Student: The target is a PIN domain-containing protein with this sequence: MRLLLDTHIALWWLGDSPELADEIKDLIDTEPAVYLSAATPWEITVKQSVGKLAGPDDLAERVRDCQLTSLAITAGHGVKAGRLPPLHRDPFDRVLVAQAQTEGLTIVTRDKWIPQYDVPVMHA

The starting design is a 68-residue minibinder: SKEEEKKFKEEFSKLRDSIIDKSRNHPEEFNAIYYYKQIARLQFKFSNSEKAKIALKKLKAYLKEIAQ

In silico complex, binder last:
Amino acid sequence: MRLLLDTHIALWWLGDSPELADEIKDLIDTEPAVYLSAATPWEITVKQSVGKLAGPDDLAERVRDCQLTSLAITAGHGVKAGRLPPLHRDPFDRVLVAQAQTEGLTIVTRDKWIPQYDVPVMHA
Amino acid sequence: SKEEEKKFKEEFSKLRDSIIDKSRNHPEEFNAIYYYKQIARLQFKFSNSEKAKIALKKLKAYLKEIAQ
């Protein structure tokens, strides 16, 4: 299974948070194809700059360096994200949906809006 | 802190011992991907400790050597 983690799932997995179910942690620990979008470090830095996410100043770099497979954002991902139906307005989540549709990935998320798109979702 | 150092040493030793045991005694169950991810999680968790950073870098190098 080829997984794409959203930002909260990535942070919860790295931090061994009780917010994330053990079954999901075990899956992320053992699956060879687990991706981290370039959108995640971008979202982290944005949320820290507006005071919505606590953590060390280099949190985004630590998440970037976490041994998950990096997934770059392409121009094609950007075009597709912008043209998604207006079901969800969060630009970071729209990029994840576009990437998952393009690359054939399953999004691991707790978000209620992402599953409304035509994209495979694993509810965390 | 002394409590954080103790916690790191316990978790690090458990991880190191698991890598050694699985690689030597259960090579068919050895999963380098799993262990790289466990090292990354400890690096994230103990990122404020220089001693932890050095120890985990050495463990990662060892894992890379035996996983080849």

How does it sit?

Tutor: All structures and binding outcomes here are computed, not measured. The binder mainly uses its second helix. Its Lys37 lies against target Trp13 and Asp29 and hydrogen-bonds to the backbone of Ile28 and Glu31. Binder Arg41 forms salt bridges with Asp16 and Asp29, while binder Phe44 covers Leu14, Gly15, Leu59 and Arg62. This design is our first template, the running best from which each candidate is made.

Student: What does Lys37Leu do, given those backbone hydrogen bonds?

Tutor: It is predicted to be severely damaging, and no reliable pose emerges. Leucine's side chain cannot donate hydrogen bonds, which probably matters here.

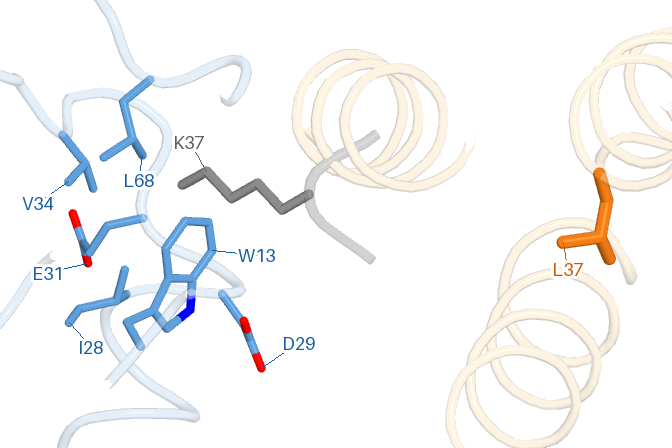
Lys37Leu is overlaid near target Trp13, Ile28, Asp29 and Glu31, with the old side chain gray, the new orange and target residues blue. Each close-up shows one of several predicted models, with close polar atoms joined by dashes; the discussion ignores those that don't recur across predictions.

Student: Binder Tyr36 only grazes target Gln67. What about Tyr36Leu?

Tutor: Predicted binding is essentially unchanged, and the template stays. Leucine makes no lasting contact, so the ring apparently contributes little.

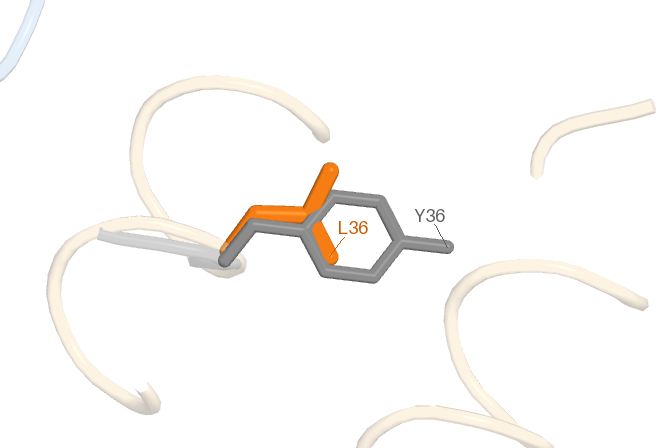
Tyr36Leu is shown with no target residue close enough to draw.

Student: Ser23Ala/Lys37Gly changes that lysine and a first-helix serine without stable target contacts. What happens?

Tutor: The modelled interaction gets much weaker, and the binder's placement becomes uncertain. Losing the lysine's bonds is the likelier cause, though the substitutions are not separated.

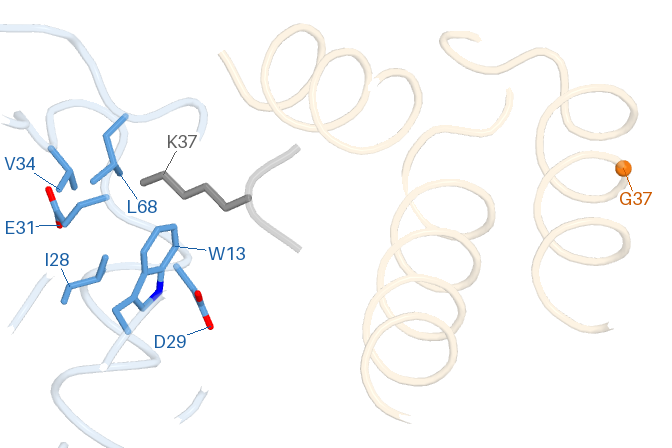
Lys37Gly is overlaid near target Trp13, Ile28 and Asp29.

Student: And Ile33Arg/Lys37His, which also replaces an isoleucine resting on target Pro32?

Tutor: Predicted binding is greatly reduced, with no dependable pose. Histidine may be too short to reach the target backbone, but the arginine could also be responsible.

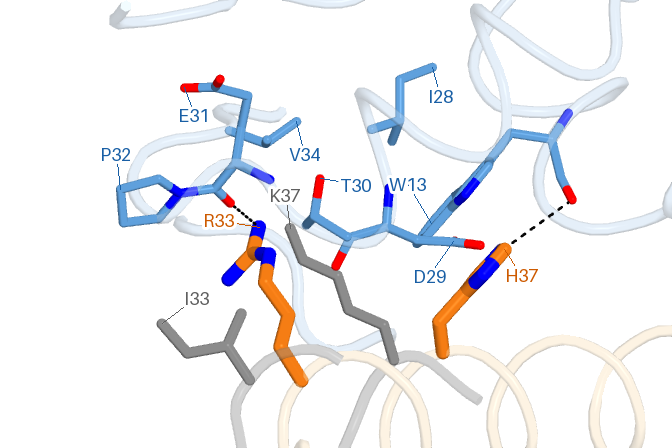
Ile33Arg/Lys37His appears beside target Trp13, Asp29 and Pro32.

Student: What if Phe44Gln replaces the ring covering target Leu14 and Leu59?

Tutor: That candidate is predicted to bind more weakly. It sits differently, and the glutamine finds no steady partner. A polar amide probably suits this greasy patch poorly.

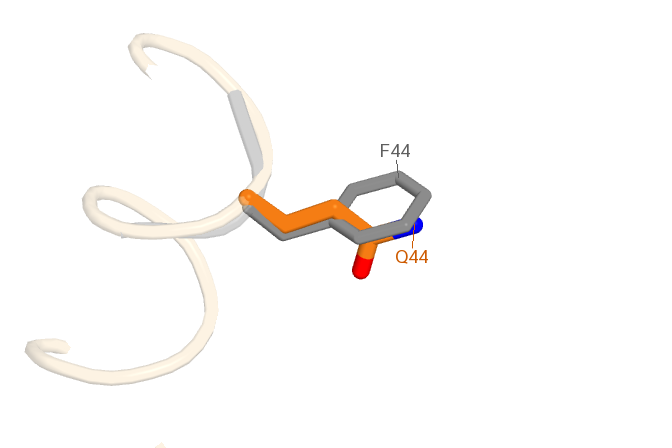
Phe44Gln is shown in overlay, with no target residue nearby.

Student: How about Tyr36Arg/Lys37Met, changing the binder residues beside target Gln67 and Trp13?

Tutor: The pair is predicted to diminish binding sharply, leaving no trustworthy pose. Methionine resembles lysine in shape but lacks its charged tip, suggesting that packing alone is insufficient, although Arg36 may contribute.

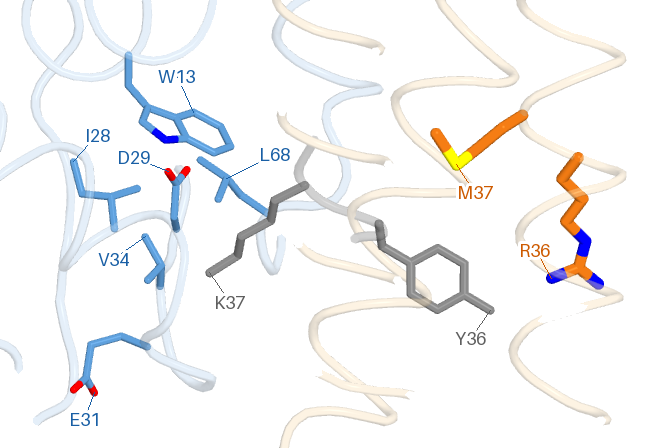
Tyr36Arg/Lys37Met is overlaid near target Trp13, Asp29 and Glu31.

Student: Besides its salt bridges, binder Arg41 touches target Trp13 and Leu14 and hydrogen-bonds to the Trp13 backbone. What does Arg41Ser do?

Tutor: It is predicted to be highly damaging, and the binder cannot be placed reliably. Small, neutral serine presumably cannot span the two aspartates.

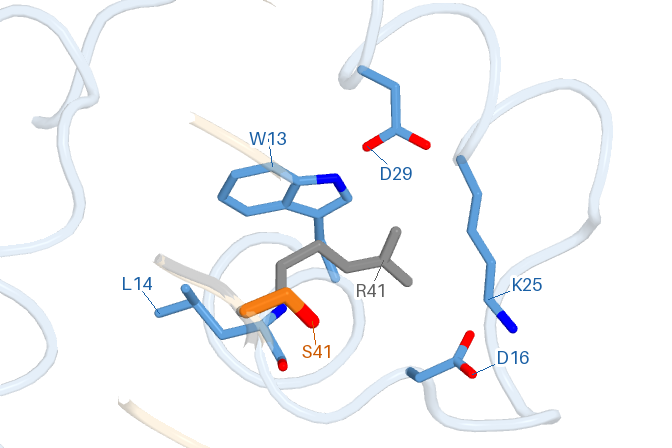
Arg41Ser is overlaid near target Trp13, Asp16 and Asp29.

Student: Back at the tyrosine that brushes target Gln67, what about Tyr36Pro?

Tutor: It is predicted to boost binding and joins the template. Proline also just brushes Gln67, but binder Lys45 gains contact with Gly15 and a salt bridge to Asp16, while Arg41 stops packing against Asp16. Proline often disrupts helices; here it may adjust this one usefully, though its own contact does not explain the gain.

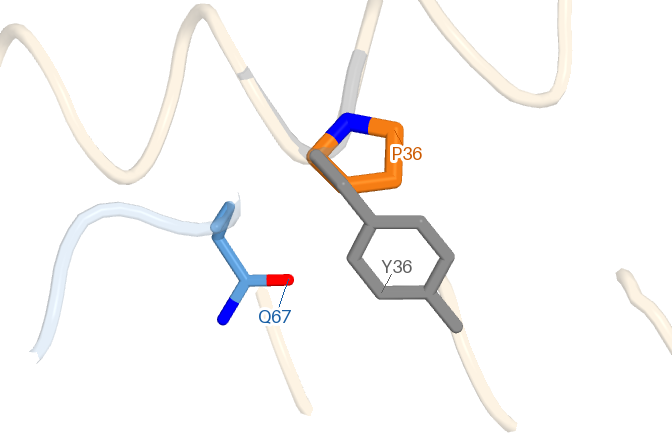
Tyr36Pro appears beside target Gln67.

Student: In this template, binder Ala40 nestles against target Cys66 and Gln67. How does Ala40Arg fare?

Tutor: The modelled interaction gets far weaker, with no credible pose. There is probably too little room for arginine.

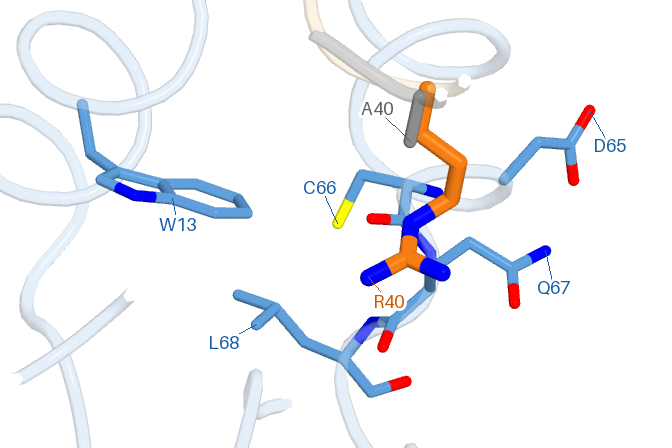
Ala40Arg is overlaid near target Cys66 and Gln67.

Student: Asn48, in a binder loop, hydrogen-bonds to target Arg62. What about Asn48Asp?

Tutor: Predicted binding is reduced. The aspartate holds no steady contact, although the backbone of binder Phe44 gains a hydrogen bond to Arg62. Opposite charges apparently do not guarantee a salt bridge.

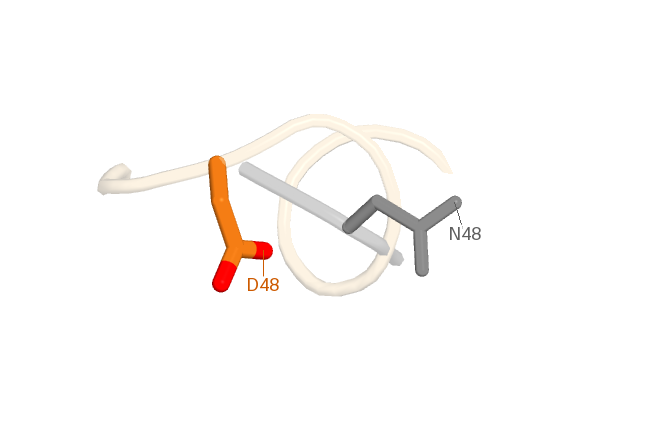
Asn48Asp is shown in overlay, with no target residue nearby.

Student: Binder Ile33 now touches target Thr30 and Pro32, while binder Ser47 leans on and hydrogen-bonds to Arg62. What does Ile33Lys/Ser47Lys give?

Tutor: This candidate is predicted to bind much more weakly. Lys33 keeps only Pro32, and Lys47 touches Arg62 without the hydrogen bond. Binder Asn31 and Tyr34 pick up Thr30, but Ala40 loses Gln67, Lys45 loses Gly15, and Asn48 loses its bond to Arg62. Either lysine might be unsettling the fit.

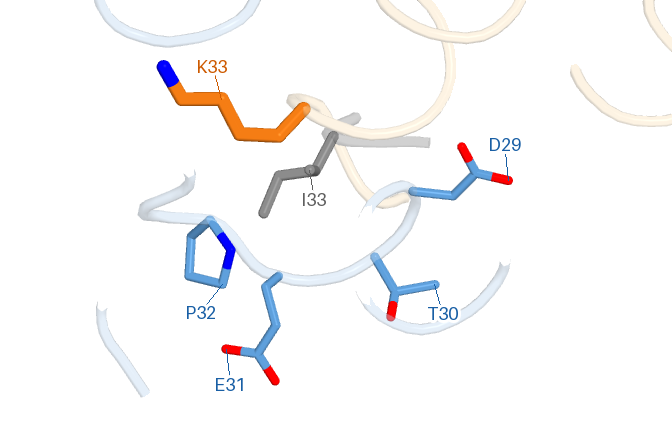
Ile33Lys appears beside target Thr30 and Pro32.

Student: And Ser47Lys alone, at that contact with target Arg62?

Tutor: It is predicted to diminish binding, though less than the pair. The lysine forms a salt bridge with target Asp58 but lies against positively charged Arg62, where repulsion may outweigh the gain. Binder Phe44 gains a backbone bond to Arg62, while Lys45 loses Gly15 and Asp16.

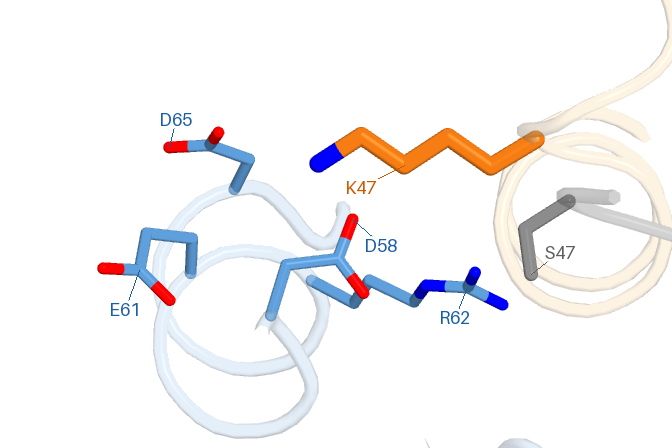
Ser47Lys appears with target Asp58 and Arg62.

Student: What about Ala40Trp, where the alanine meets target Cys66 and Gln67?

Tutor: Predicted binding falls steeply, and no convincing pose remains. Tryptophan and arginine differ chemically but are both large, which points to crowding.

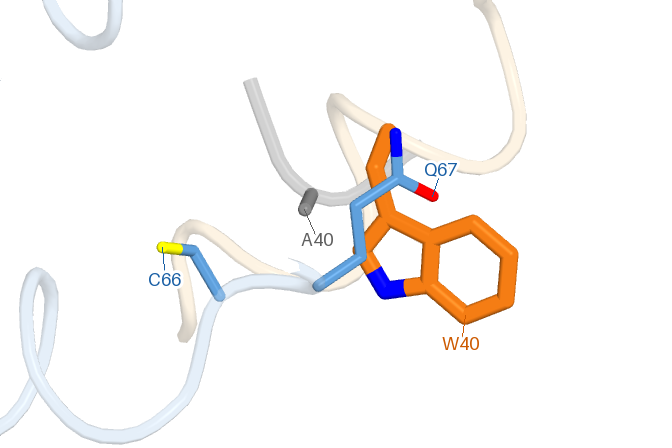
Ala40Trp appears beside target Cys66 and Gln67.

Student: Gln38Lys/Ala40Val changes that alanine and a glutamine hydrogen-bonded to target Asp29. What follows?

Tutor: Together they are predicted to be very damaging, and the pose is unresolved. Even valine may be too bulky, but losing the glutamine's bond could matter as much.

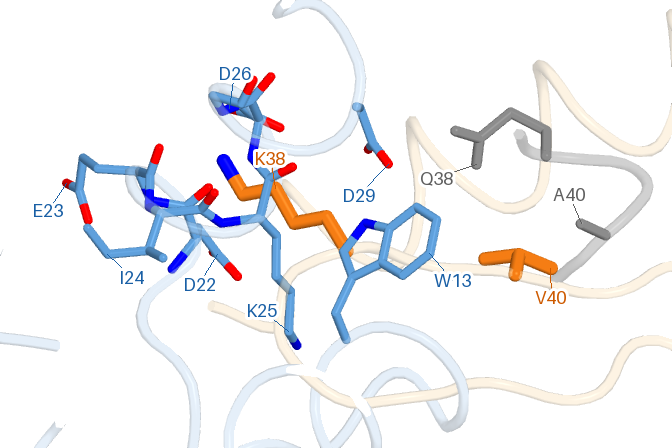
Gln38Lys/Ala40Val is overlaid near target Trp13, Lys25 and Asp29.

Student: What does Ile33Lys do by itself, at the contact with target Thr30 and Pro32?

Tutor: The modelled interaction gets much weaker. Lysine keeps Pro32 but loses Thr30, and binder Lys45 loses Gly15. This substitution could explain much of the double-lysine result; the spot seems to prefer a compact nonpolar side chain.

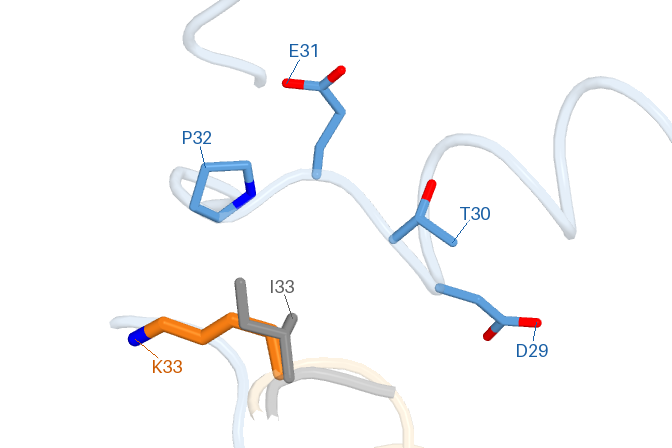
Ile33Lys is shown with target Asp29, Thr30, Glu31 and Pro32.

Student: And Phe44Lys, replacing the ring on the target's leucines and Arg62?

Tutor: It is predicted to bind far more weakly, without a reliable pose. As with glutamine, hydrophobic coverage is probably lost, and Arg62 may also repel the new charge.

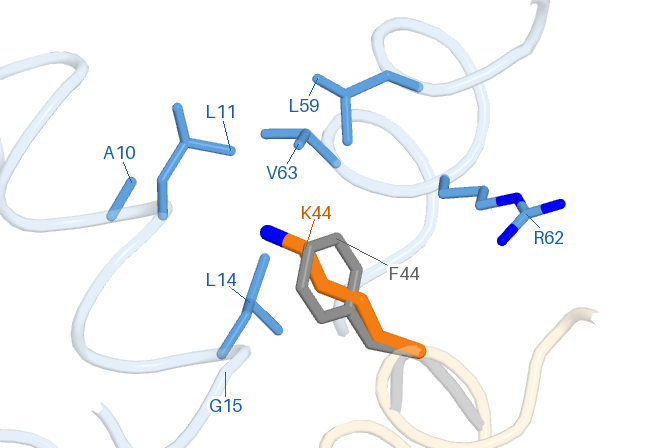
Phe44Lys is overlaid near target Leu14, Leu59 and Arg62.

Student: Binder Lys45 touches target Gly15 and pairs with Asp16, while Asn48 bonds to Arg62. What about Lys45Arg/Asn48Asp?

Tutor: Predicted binding is improved, and both substitutions enter the template. Arg45 keeps the salt bridge and lies against both Gly15 and Asp16, while Asp48 now forms a salt bridge with Arg62. Binder Arg41 also comes near the like-charged target Lys25. Since Asn48Asp alone is unfavorable, Arg45 may help position the aspartate, but no candidate isolates Lys45Arg.

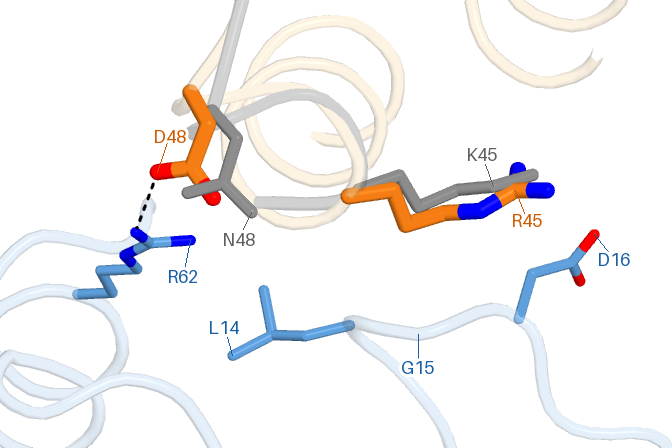
Lys45Arg/Asn48Asp appears with target Gly15, Asp16 and Arg62.

Student: Binder Ser47 still touches and hydrogen-bonds to target Arg62. How does Ser47Ala fare?

Tutor: It is predicted to be advantageous and is carried forward. Alanine keeps the packing without the hydrogen bond. Perhaps the hydroxyl is dispensable once Asp48 engages Arg62, but the contacts alone do not explain the improvement.

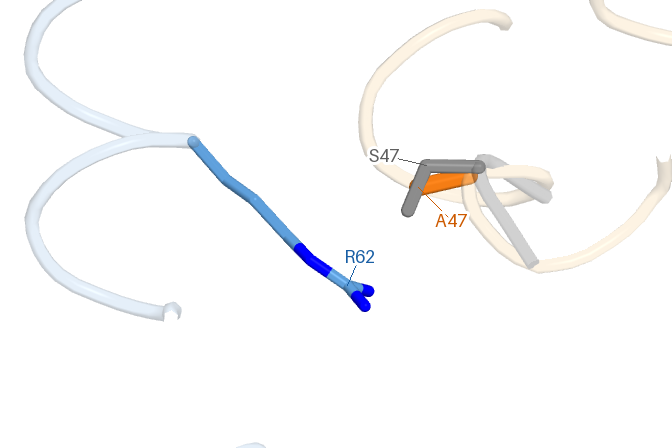
Ser47Ala appears beside target Arg62.

Student: What about Lys37Gln, where the lysine still bonds to the target backbone at Ile28 and Glu31?

Tutor: Predicted binding is drastically reduced, and the placement is uncertain. Glutamine can donate hydrogen bonds, so lysine's reach and charge probably matter too.

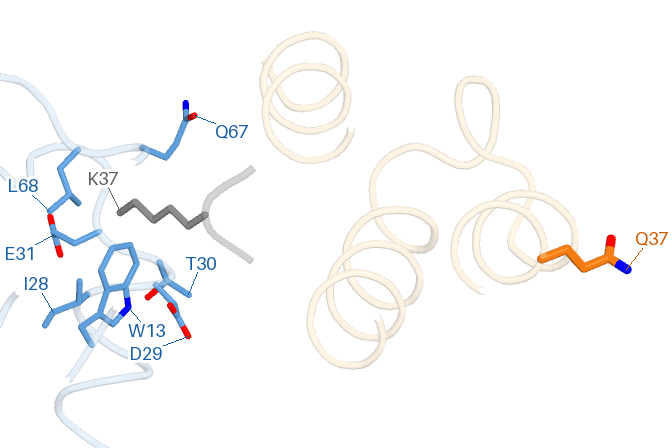
Lys37Gln is overlaid near target Trp13, Ile28, Asp29 and Glu31.

Student: Which design is best overall?

Tutor: The one carrying Tyr36Pro/Lys45Arg/Ser47Ala/Asn48Asp. It has a confidently modelled interface and is predicted to bind much more tightly than the start. Its sequence is: SKEEEKKFKEEFSKLRDSIIDKSRNHPEEFNAIYYPKQIARLQFRFADSEKAKIALKKLKAYLKEIAQ

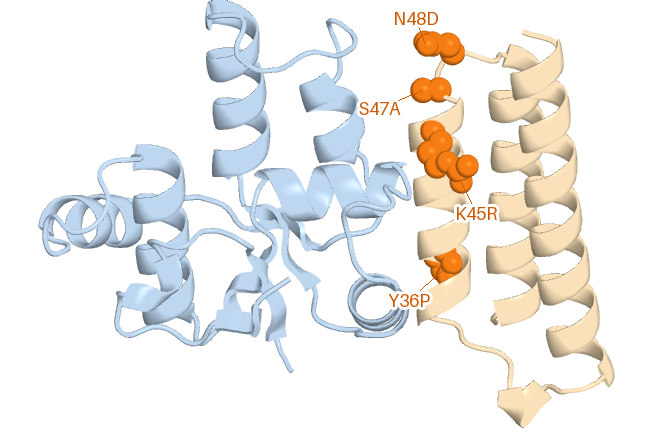
The final complex shows the target in pale blue and the binder in pale orange, with changed side chains as orange spheres.

Student: So what does this target want from a binder?

Tutor: The predictions favor a helix with two long, positive anchors: Lys37, reaching the target backbone at Ile28 and Glu31, and Arg41, bridging Asp16 and Asp29. Binder Tyr34 and Gln38 also meet Asp29. Nonpolar side chains are favored alongside them, with Phe44 on the leucine patch, Ile33 on Thr30 and Pro32, and a small Ala40 against Gln67.

Around that core, they favor Pro36, Arg45 against target Gly15 and Asp16 in combination with Asp48 pairing with Arg62, and a small, neutral Ala47. They argue against replacing either positive anchor, adding bulk at binder position 40, making position 44 polar, or putting lysine at 33 or 47.